# Mutating a minibinder against an archaeal CYTH domain-containing protein

Target, an archaeal CYTH domain-containing protein: MSKIEVETRSFLSDEEYARLVSFMESDAEHVKDDEQETVYFSGDKDLRVQKNSTGAKIILKGGKIHDIHREEKEVSFKKDDFEKMESILVGTGLEVEIRWFRKRKEFKWMGAKVCLDKTRGYGNIIEIEIMCDEDGVDDAREEVSLLMKGLKVSQTPKYVFDERFNYYKKNWKRLVD

Starting minibinder, 68 residues: MRRLLREIRRQLRELADALEDDEEFREDVDELLDALEGASPKSFERALELAQAFVRYRMREYERRRRQ

Here is the predicted structure of the unmutated complex.
């Protein structure tokens, strides 16, 4: 039986980020920290290559970005081959469209996965995620929303995420420098 | 379940009053309790866990602001 990820996310000011990191480090289970680099390639397909401290992956996602359910094909490979993989894909005629540099702190809190992210040139984000069965989706949505409100974080509307993403897409080389 | 949630609300409001609180903390407590009542946590134990976590977070934030 498949598990479903129900999540909500919001942008955080630097003050909110610091406040929430302090809270989670003292009152939640700190699961891990991760630094991830992701390259998105041009075209209609959502093709990505990512690496972190433990490895690398090439990922092709079906459907549209932000769709609720997206098929995913993924192959892991050696971290040291990340730049070679990128060069191979560029060699086929693809262009690097976006590069992300994300630092993630992951916590388990109140039965939820809480990620506090800093993404260079993009912003700080909290994500709260609950895994559930198909029957539990509505309850999980209510709960992630309640957890976010309990942390006194204003929900970020979808159009704000869309606008920031488009701004980053056009300007990322300058923003990450 | 409802009776216990009402008792929790009463105790948290007494705590907020006893702190001779700034208005912001009192408003935060009321907002938290309204949010908890508006949602329908499925079990008594879960409702208590949420209430405790939310109160702990708000108290930590209150203490942080007072020291700064």
């Amino acid at each position: 039986m498949s598990k479903i990820e129900v999540e909500t996310r919001s942008f955080l000011s630097d003050e909110e980020y610091a406040r929430l990191v302090s809270f989670m480090e003292s009152d939640a289970e700190h699961v891990k920290d991760d630094e991830q680099e992701t390259v998105y390639f041009s075209g209609d397909k959502d093709l990505r290559v990512q690496k972190n401290s433990t490895g690398a992956k090439i990922i092709l996602k079906g459907g549209k970005i932000h769709d609720i359910h997206r098929e995913e094909k993924e192959v892991s490979f050696k971290k040291d081959d990340f730049e070679k993989m990128e060069s191979i894909l560029v060699g086929t005629g693809l262009e690097v469209e976006i590069r992300w540099f994300r630092k993630r702190k992951e916590f388990k809190w109140m039965g939820a996965k809480v990620c506090l992210d800093k993404t260079r040139g993009y912003g700080n984000i909290i994500e709260i995620e609950i895994m559930c069965d198909e029957d539990g989706v509505d309850d999980a949505r209510e709960e992630v929303s309640l957890l976010m409100k309990g942390l006194k974080v204003s929900q970020t509307p979808k159009y704000v995420f869309d606008e920031r993403f488009n701004y980053y897409k056009k300007n990322w080389k300058r923003l990450v420098d | 379940m409802r009776r216990l949630l009402r008792e929790i609300r009463r105790q948290l409001r007494e705590l907020a009053d006893a702190l001779e609180d700034d208005e912001e903390f009192r408003e935060d407590v009321d907002e938290l309790l309204d949010a908890l009542e508006g949602a329908s946590p499925k079990s008594f134990e879960r409702a208590l866990e949420l209430a405790q976590a939310f109160v702990r977070y708000r108290m930590r934030e209150y203490e942080r602001r007072r020291r700064q």

The binder's helix 3 lies across a hydrophobic patch that includes target Leu20, Phe23, Met110, Leu146, Leu147 and Leu151. Charged target residues, among them Arg19, Asp27, Glu143 and Lys152, form the rim. All structures and binding outcomes here are computed, and none has been measured.

Each design is compared with the parent sequence, the best one so far. Mutations are always in the binder and carry forward only where stated.

## Helix 3 and the charged rim

Leu50 rests on target Met110, and Glu61 on target Arg19. Should Leu50Met/Glu61Ala go into affinity maturation?

Prediction: No; it seems to undermine binding. No reliable bound arrangement emerges, and either mutation could be responsible.

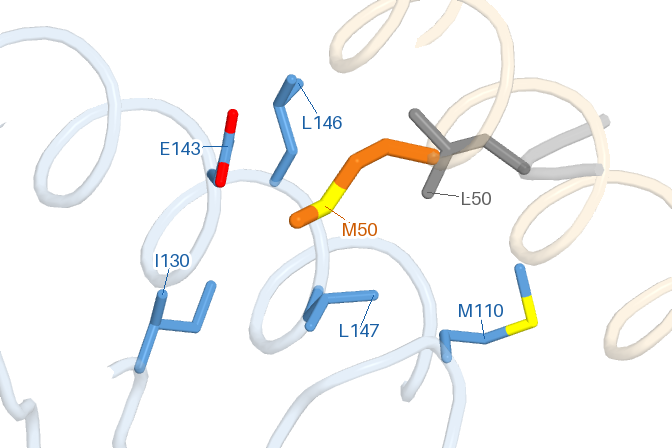
Leu50Met near target Met110, Leu146 and Leu147, with the old side chain gray, the new one orange and target residues blue. Each close-up shows one of several predicted models, with close polar atoms joined by dashes; the description keeps to bonds found in a majority of the models.

Glu24 has no stable contact, while Arg56 grazes target Phe23 and Asp27. Should I expect Glu24Arg/Arg56Asp to boost binding?

Prediction: No, expect a decline. The binder's placement becomes uncertain. Asp56 may repel target Asp27, though its effect is not isolated.

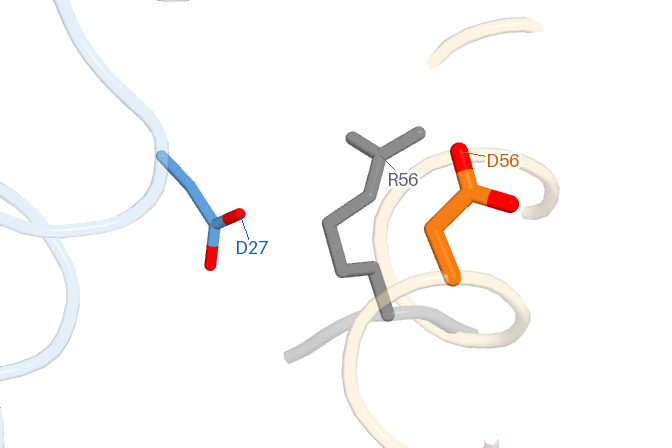
Arg56Asp beside target Asp27.

Arg56 skims target Phe23 and Asp27, and Glu61 meets target Arg19. Tighter or looser binding after Arg56Leu/Glu61Gln?

Prediction: Looser, with no dependable complex. Both mutations remove a charge opposite to that of a nearby target residue, which may explain the loss.

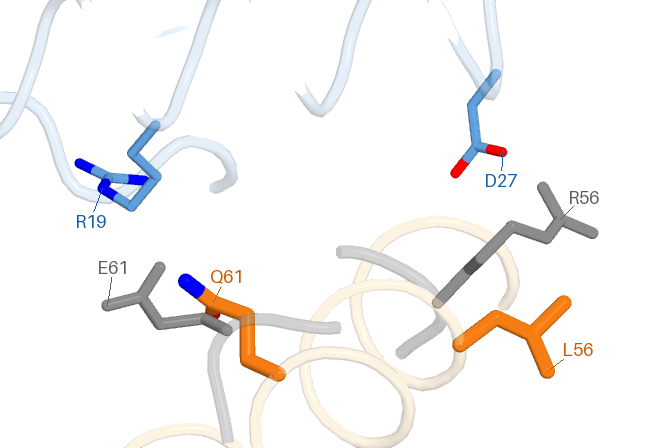
Glu61Gln and Arg56Leu with target Arg19 and Asp27.

Tyr57 sits among target Arg19, Leu20, Phe23 and Leu151, hydrogen-bonding to Arg19 and the Leu151 backbone. Arg60 engages target Phe23, Ser26 and Asp27. Does Tyr57Phe/Arg60Ser improve or worsen binding?

Prediction: It improves it, and this becomes the parent sequence. Phe57 keeps target Leu20, Phe23 and Leu151, while Ser60 only brushes Phe23. The hydrophobic pocket may prefer a ring without a hydroxyl, but the gain could come from either mutation.

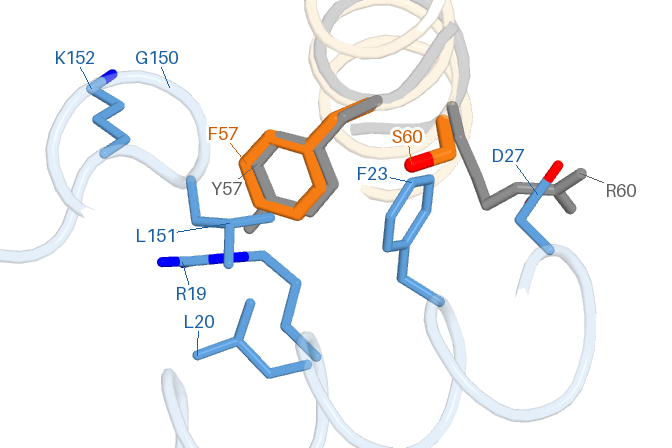
Tyr57Phe/Arg60Ser among target Arg19, Leu20, Phe23, Asp27 and Leu151.

Phe54 covers target Trp109, Leu146, Leu147 and Gly150; Phe57 contacts target Leu20, Phe23 and Leu151. Is Phe54Asn/Phe57Tyr better, worse or a tie?

Prediction: Far worse, with no credible docking. A polar amide on a hydrophobic surface may be costly, as may the restored hydroxyl.

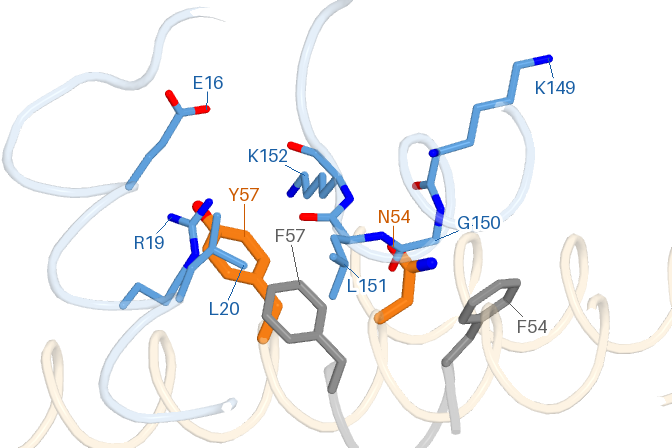
Phe54Asn/Phe57Tyr laid onto the earlier design's pose, near target Arg19, Leu20, Gly150 and Leu151.

## The loop and the central patch

In the loop before helix 3, Pro41 has no lasting contact and Lys42 just reaches target Asp139. How does Pro41Gly/Lys42Ile affect binding strength?

Prediction: Binding strength increases, and both mutations carry forward. The backbones of Ser40 and Gly41 now hydrogen-bond to target Glu142, and Ile42 lightly touches target Glu143 and Leu146, although Leu50 eases off target Met110. Replacing proline frees a backbone NH and adds flexibility, which plausibly lets the loop meet the carboxylate.

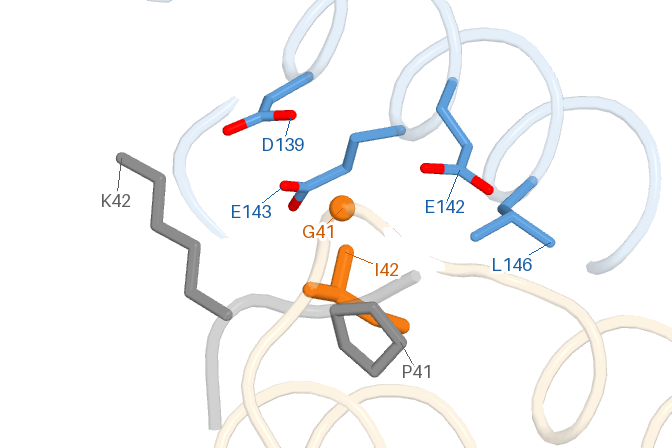
Pro41Gly/Lys42Ile with target Asp139, Glu142, Glu143 and Leu146.

Ala39 lies against target Glu142, Glu49 and Leu50 graze the area around target Met110, and Glu61 forms salt bridges with target Arg19 and Lys152. Should Ala39Leu/Glu49Asp/Leu50Ile/Glu61Ser go into affinity maturation?

Prediction: No; it seems to undermine binding severely. The complex is no longer well defined. Crowding at position 39 or the lost salt bridges could be responsible.

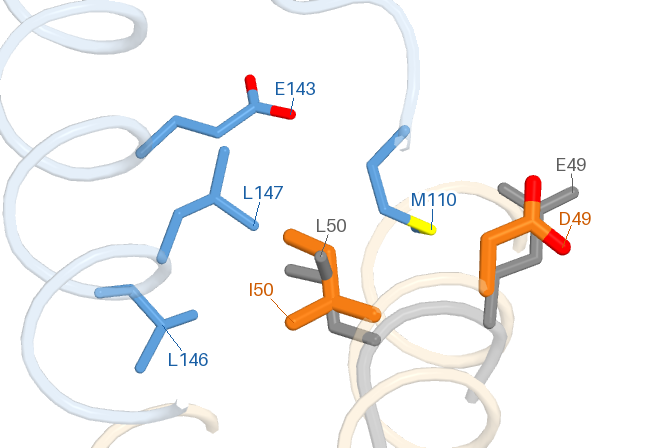
Leu50Ile and Glu49Asp near target Met110, Glu143, Leu146 and Leu147.

Gln52 has no regular partner, and Phe54 covers the central patch. Arg58 meets target Lys152 and bonds to the Gly150 backbone, while Arg64 pairs with target Glu15 close to Arg19. Should I expect Gln52Ala/Phe54Ser/Arg58Met/Arg64Ala to boost binding?

Prediction: No, expect about the same, so the parent sequence stays. Ser54 touches only target Gly150, and positions 58 and 64 disengage. New packing may compensate: Leu50 reaches target Leu146 and Leu147, and Ala53 reaches target Trp109.

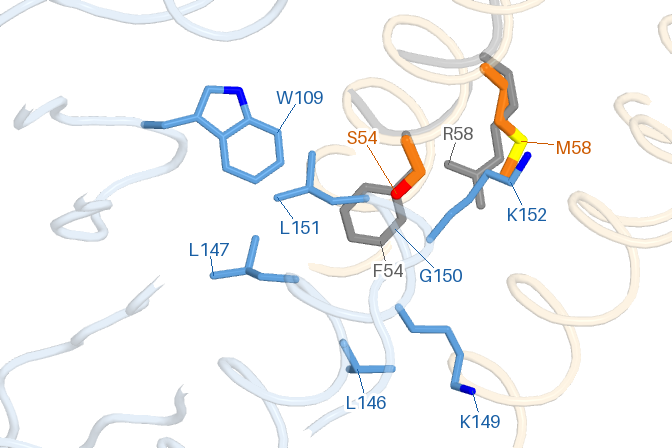
Phe54Ser and Arg58Met with target Trp109, Leu146, Leu147, Gly150 and Lys152.

Arg46 lies along target Met110, hydrogen-bonds to its backbone and forms a salt bridge with target Glu143. Arg64 pairs with target Glu15. Tighter or looser after Arg46Ala/Arg64Asn?

Prediction: Much looser, with no settled placement. The previous design tolerates losing Arg64, so Arg46 is the likelier cause.

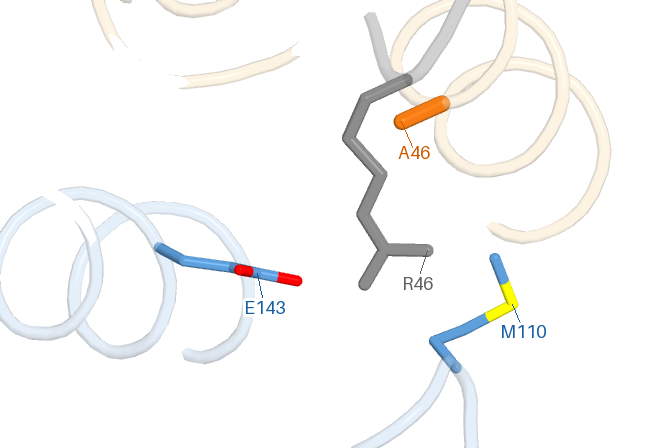
Arg46Ala beside target Met110 and Glu143.

Phe54 spans target Trp109, Leu146, Leu147 and Gly150, and Arg64 sits by target Glu15 and Arg19. Does Phe54Val/Arg64Glu improve or worsen binding?

Prediction: It worsens it. Val54 keeps only target Gly150, Glu64 finds no partner, and Arg56 loses its packing on target Asp27, despite some gains elsewhere. Since a design with the smaller Ser54 ties, lost bulk alone is an unlikely explanation. Valine's poor fit to helices, or repulsion between Glu64 and target Glu15, may contribute.

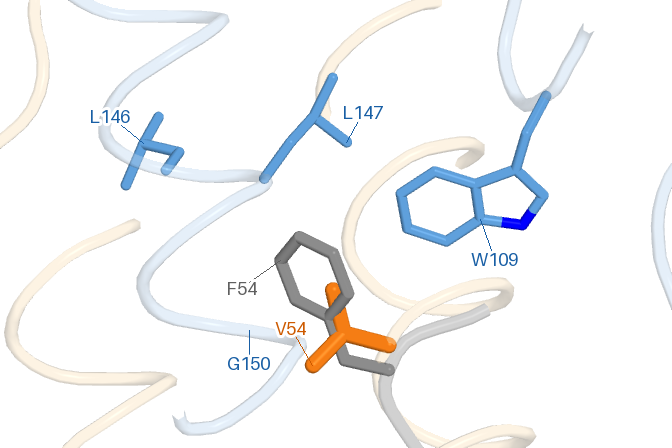
Phe54Val with target Trp109, Leu146, Leu147 and Gly150.

Phe57 nestles among target Arg19, Leu20, Phe23, Leu151 and Lys152, and Arg64 pairs with target Glu15. Is Phe57Arg/Arg64Lys better, worse or a tie?

Prediction: Far worse, and the binder cannot be placed reliably. Lysine preserves the charge at position 64, so putting arginine in the hydrophobic pocket is probably the larger cost.

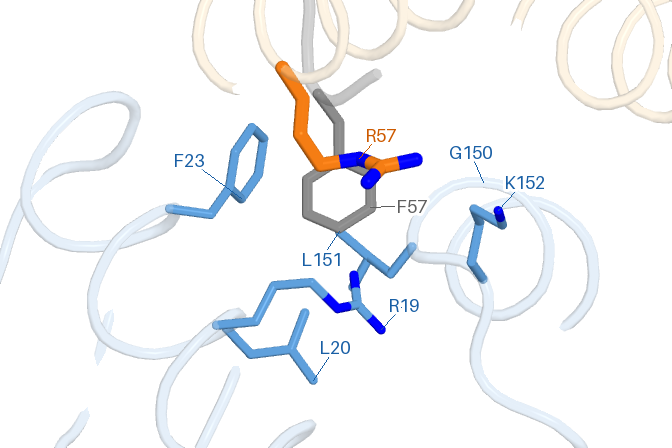
Phe57Arg among target Arg19, Leu20, Phe23, Leu151 and Lys152.

## Helices 2 and 3 along target Leu146 to Lys152

Glu31, in helix 2, has no stable contact, and Leu50 only skims target Met110, Glu143 and Leu147. How does Glu31Ser/Leu50Ile affect binding strength?

Prediction: Binding strength increases, giving a new parent sequence. Ser31 hydrogen-bonds to target Lys149, and Ile50 settles against target Leu146 and Leu147. Glu24 gains target Lys152 and Ala53 gains target Trp109, while Phe54 loses much of its packing. Either mutation may drive this apparent reseating.

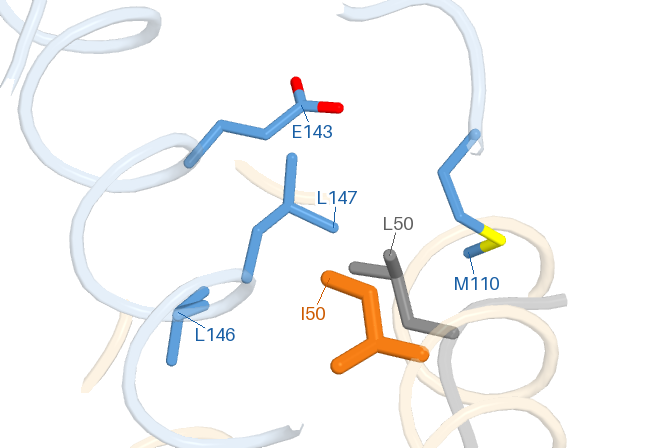
Leu50Ile with target Met110, Glu143, Leu146 and Leu147.

Ala18 has no target partner, and Arg58 now sits near the like charge of target Lys152. Should Ala18Ser/Arg58Gly go into affinity maturation?

Prediction: No; it seems to weaken binding greatly. Neither new residue holds a contact, and Ile50 loses target Leu146 and Leu147. An earlier design with Met58 ties, suggesting that glycine destabilizes helix 3, though Ser18 could also disturb the fold.

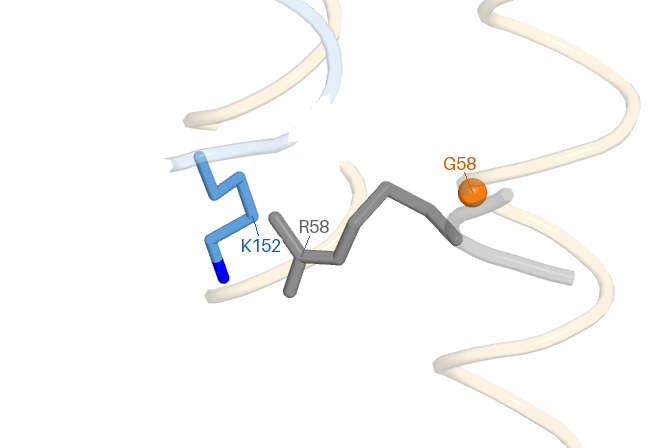
Arg58Gly beside target Lys152.

Asp28 forms a salt bridge with target Lys152, and Ala39 rests on target Glu142. Should I expect Asp28Arg/Ala39Phe to boost binding?

Prediction: No, expect a steep decline. No convincing complex forms. Charge repulsion at position 28 and crowding at position 39 are both plausible.

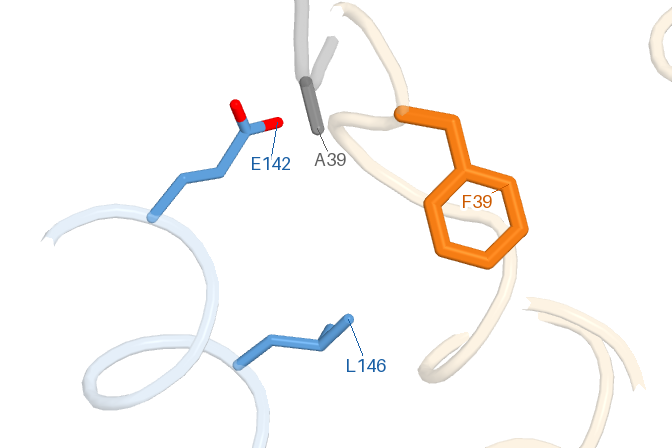
Ala39Phe near target Glu142 and Leu146.

Arg13, Val29 and Arg67 make no lasting contacts with the target, and Phe54 now leans only on target Gly150. Tighter or looser after Arg13His/Val29Ala/Phe54Ser/Arg67Ala?

Prediction: Tighter, and all four carry forward. Ser54 keeps target Gly150, Ile42 gains target Glu143, Phe57 regains target Lys152, and Arg58 bonds to the target Lys149 backbone. Glu24 and Asp28 lose their salt bridges to target Lys152. A small residue at position 54 may let the helix sit closer, but the other mutations could matter too.

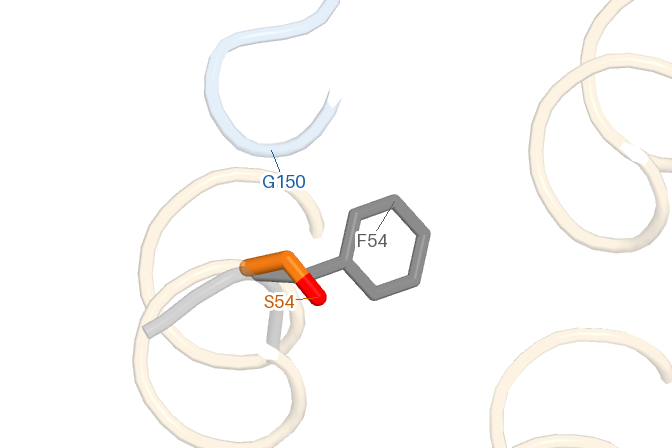
Phe54Ser beside target Gly150.

Arg46 holds target Met110 and Glu143, and Ala53 touches target Trp109 and Met110. Glu61 pairs with target Lys152, and Arg64 is near target Arg19. Does Arg46Lys/Ala53Val/Glu61Trp/Arg64Gln improve or worsen binding?

Prediction: It worsens it. Lys46 keeps the polar bonds but loses the packing on target Met110. Val53 adds target Phe23, and Trp61 and Gln64 meet target Arg19. The contacts do not clearly explain the decline, though losing the Glu61 salt bridge may contribute.

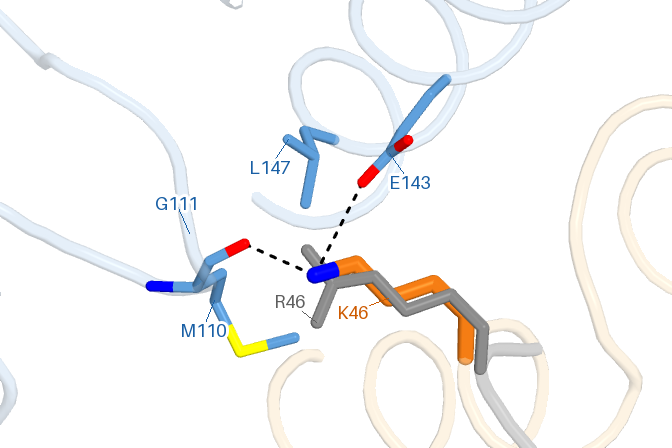
Arg46Lys with target Met110, Gly111, Glu143 and Leu147.

## The whole interface

The best design combines Tyr57Phe/Arg60Ser, Pro41Gly/Lys42Ile, Glu31Ser/Leu50Ile and Arg13His/Val29Ala/Phe54Ser/Arg67Ala. It has a confidently modelled interface and is predicted to bind far better than the start.

Its sequence: MRRLLREIRRQLHELADALEDDEEFREDADSLLDALEGASGISFERALEIAQASVRFRMSEYERRRAQ

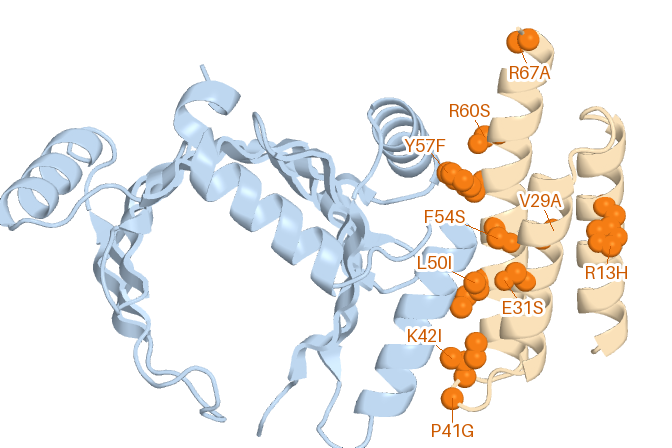
The final complex, with the target pale blue, the binder pale orange and side chains that differ from the start as orange spheres.

What does this target want from a binder? The predictions favor a hydrophobic face on helix 3: Phe57 in the pocket of target Leu20, Phe23 and Leu151, Ile50 on target Met110, Leu146 and Leu147, and Ala53 on target Trp109. Position 54, facing target Gly150, accepts serine or phenylalanine, whereas the designs with asparagine or valine fare worse.

Around that face, they favor Arg46 linking target Met110 and Glu143, a Gly41 loop offering its backbone to target Glu142, and Ser31 reaching target Lys149. They also favor keeping Arg56 opposite target Asp27, and Asp28 and Glu61 near target Lys152.

They disfavor arginine at position 57, alanine at 46, glycine at 58, bulk at 39, and reversed charges at 28 or 56. Every design changes several residues at once, so each of these single-position preferences remains an inference.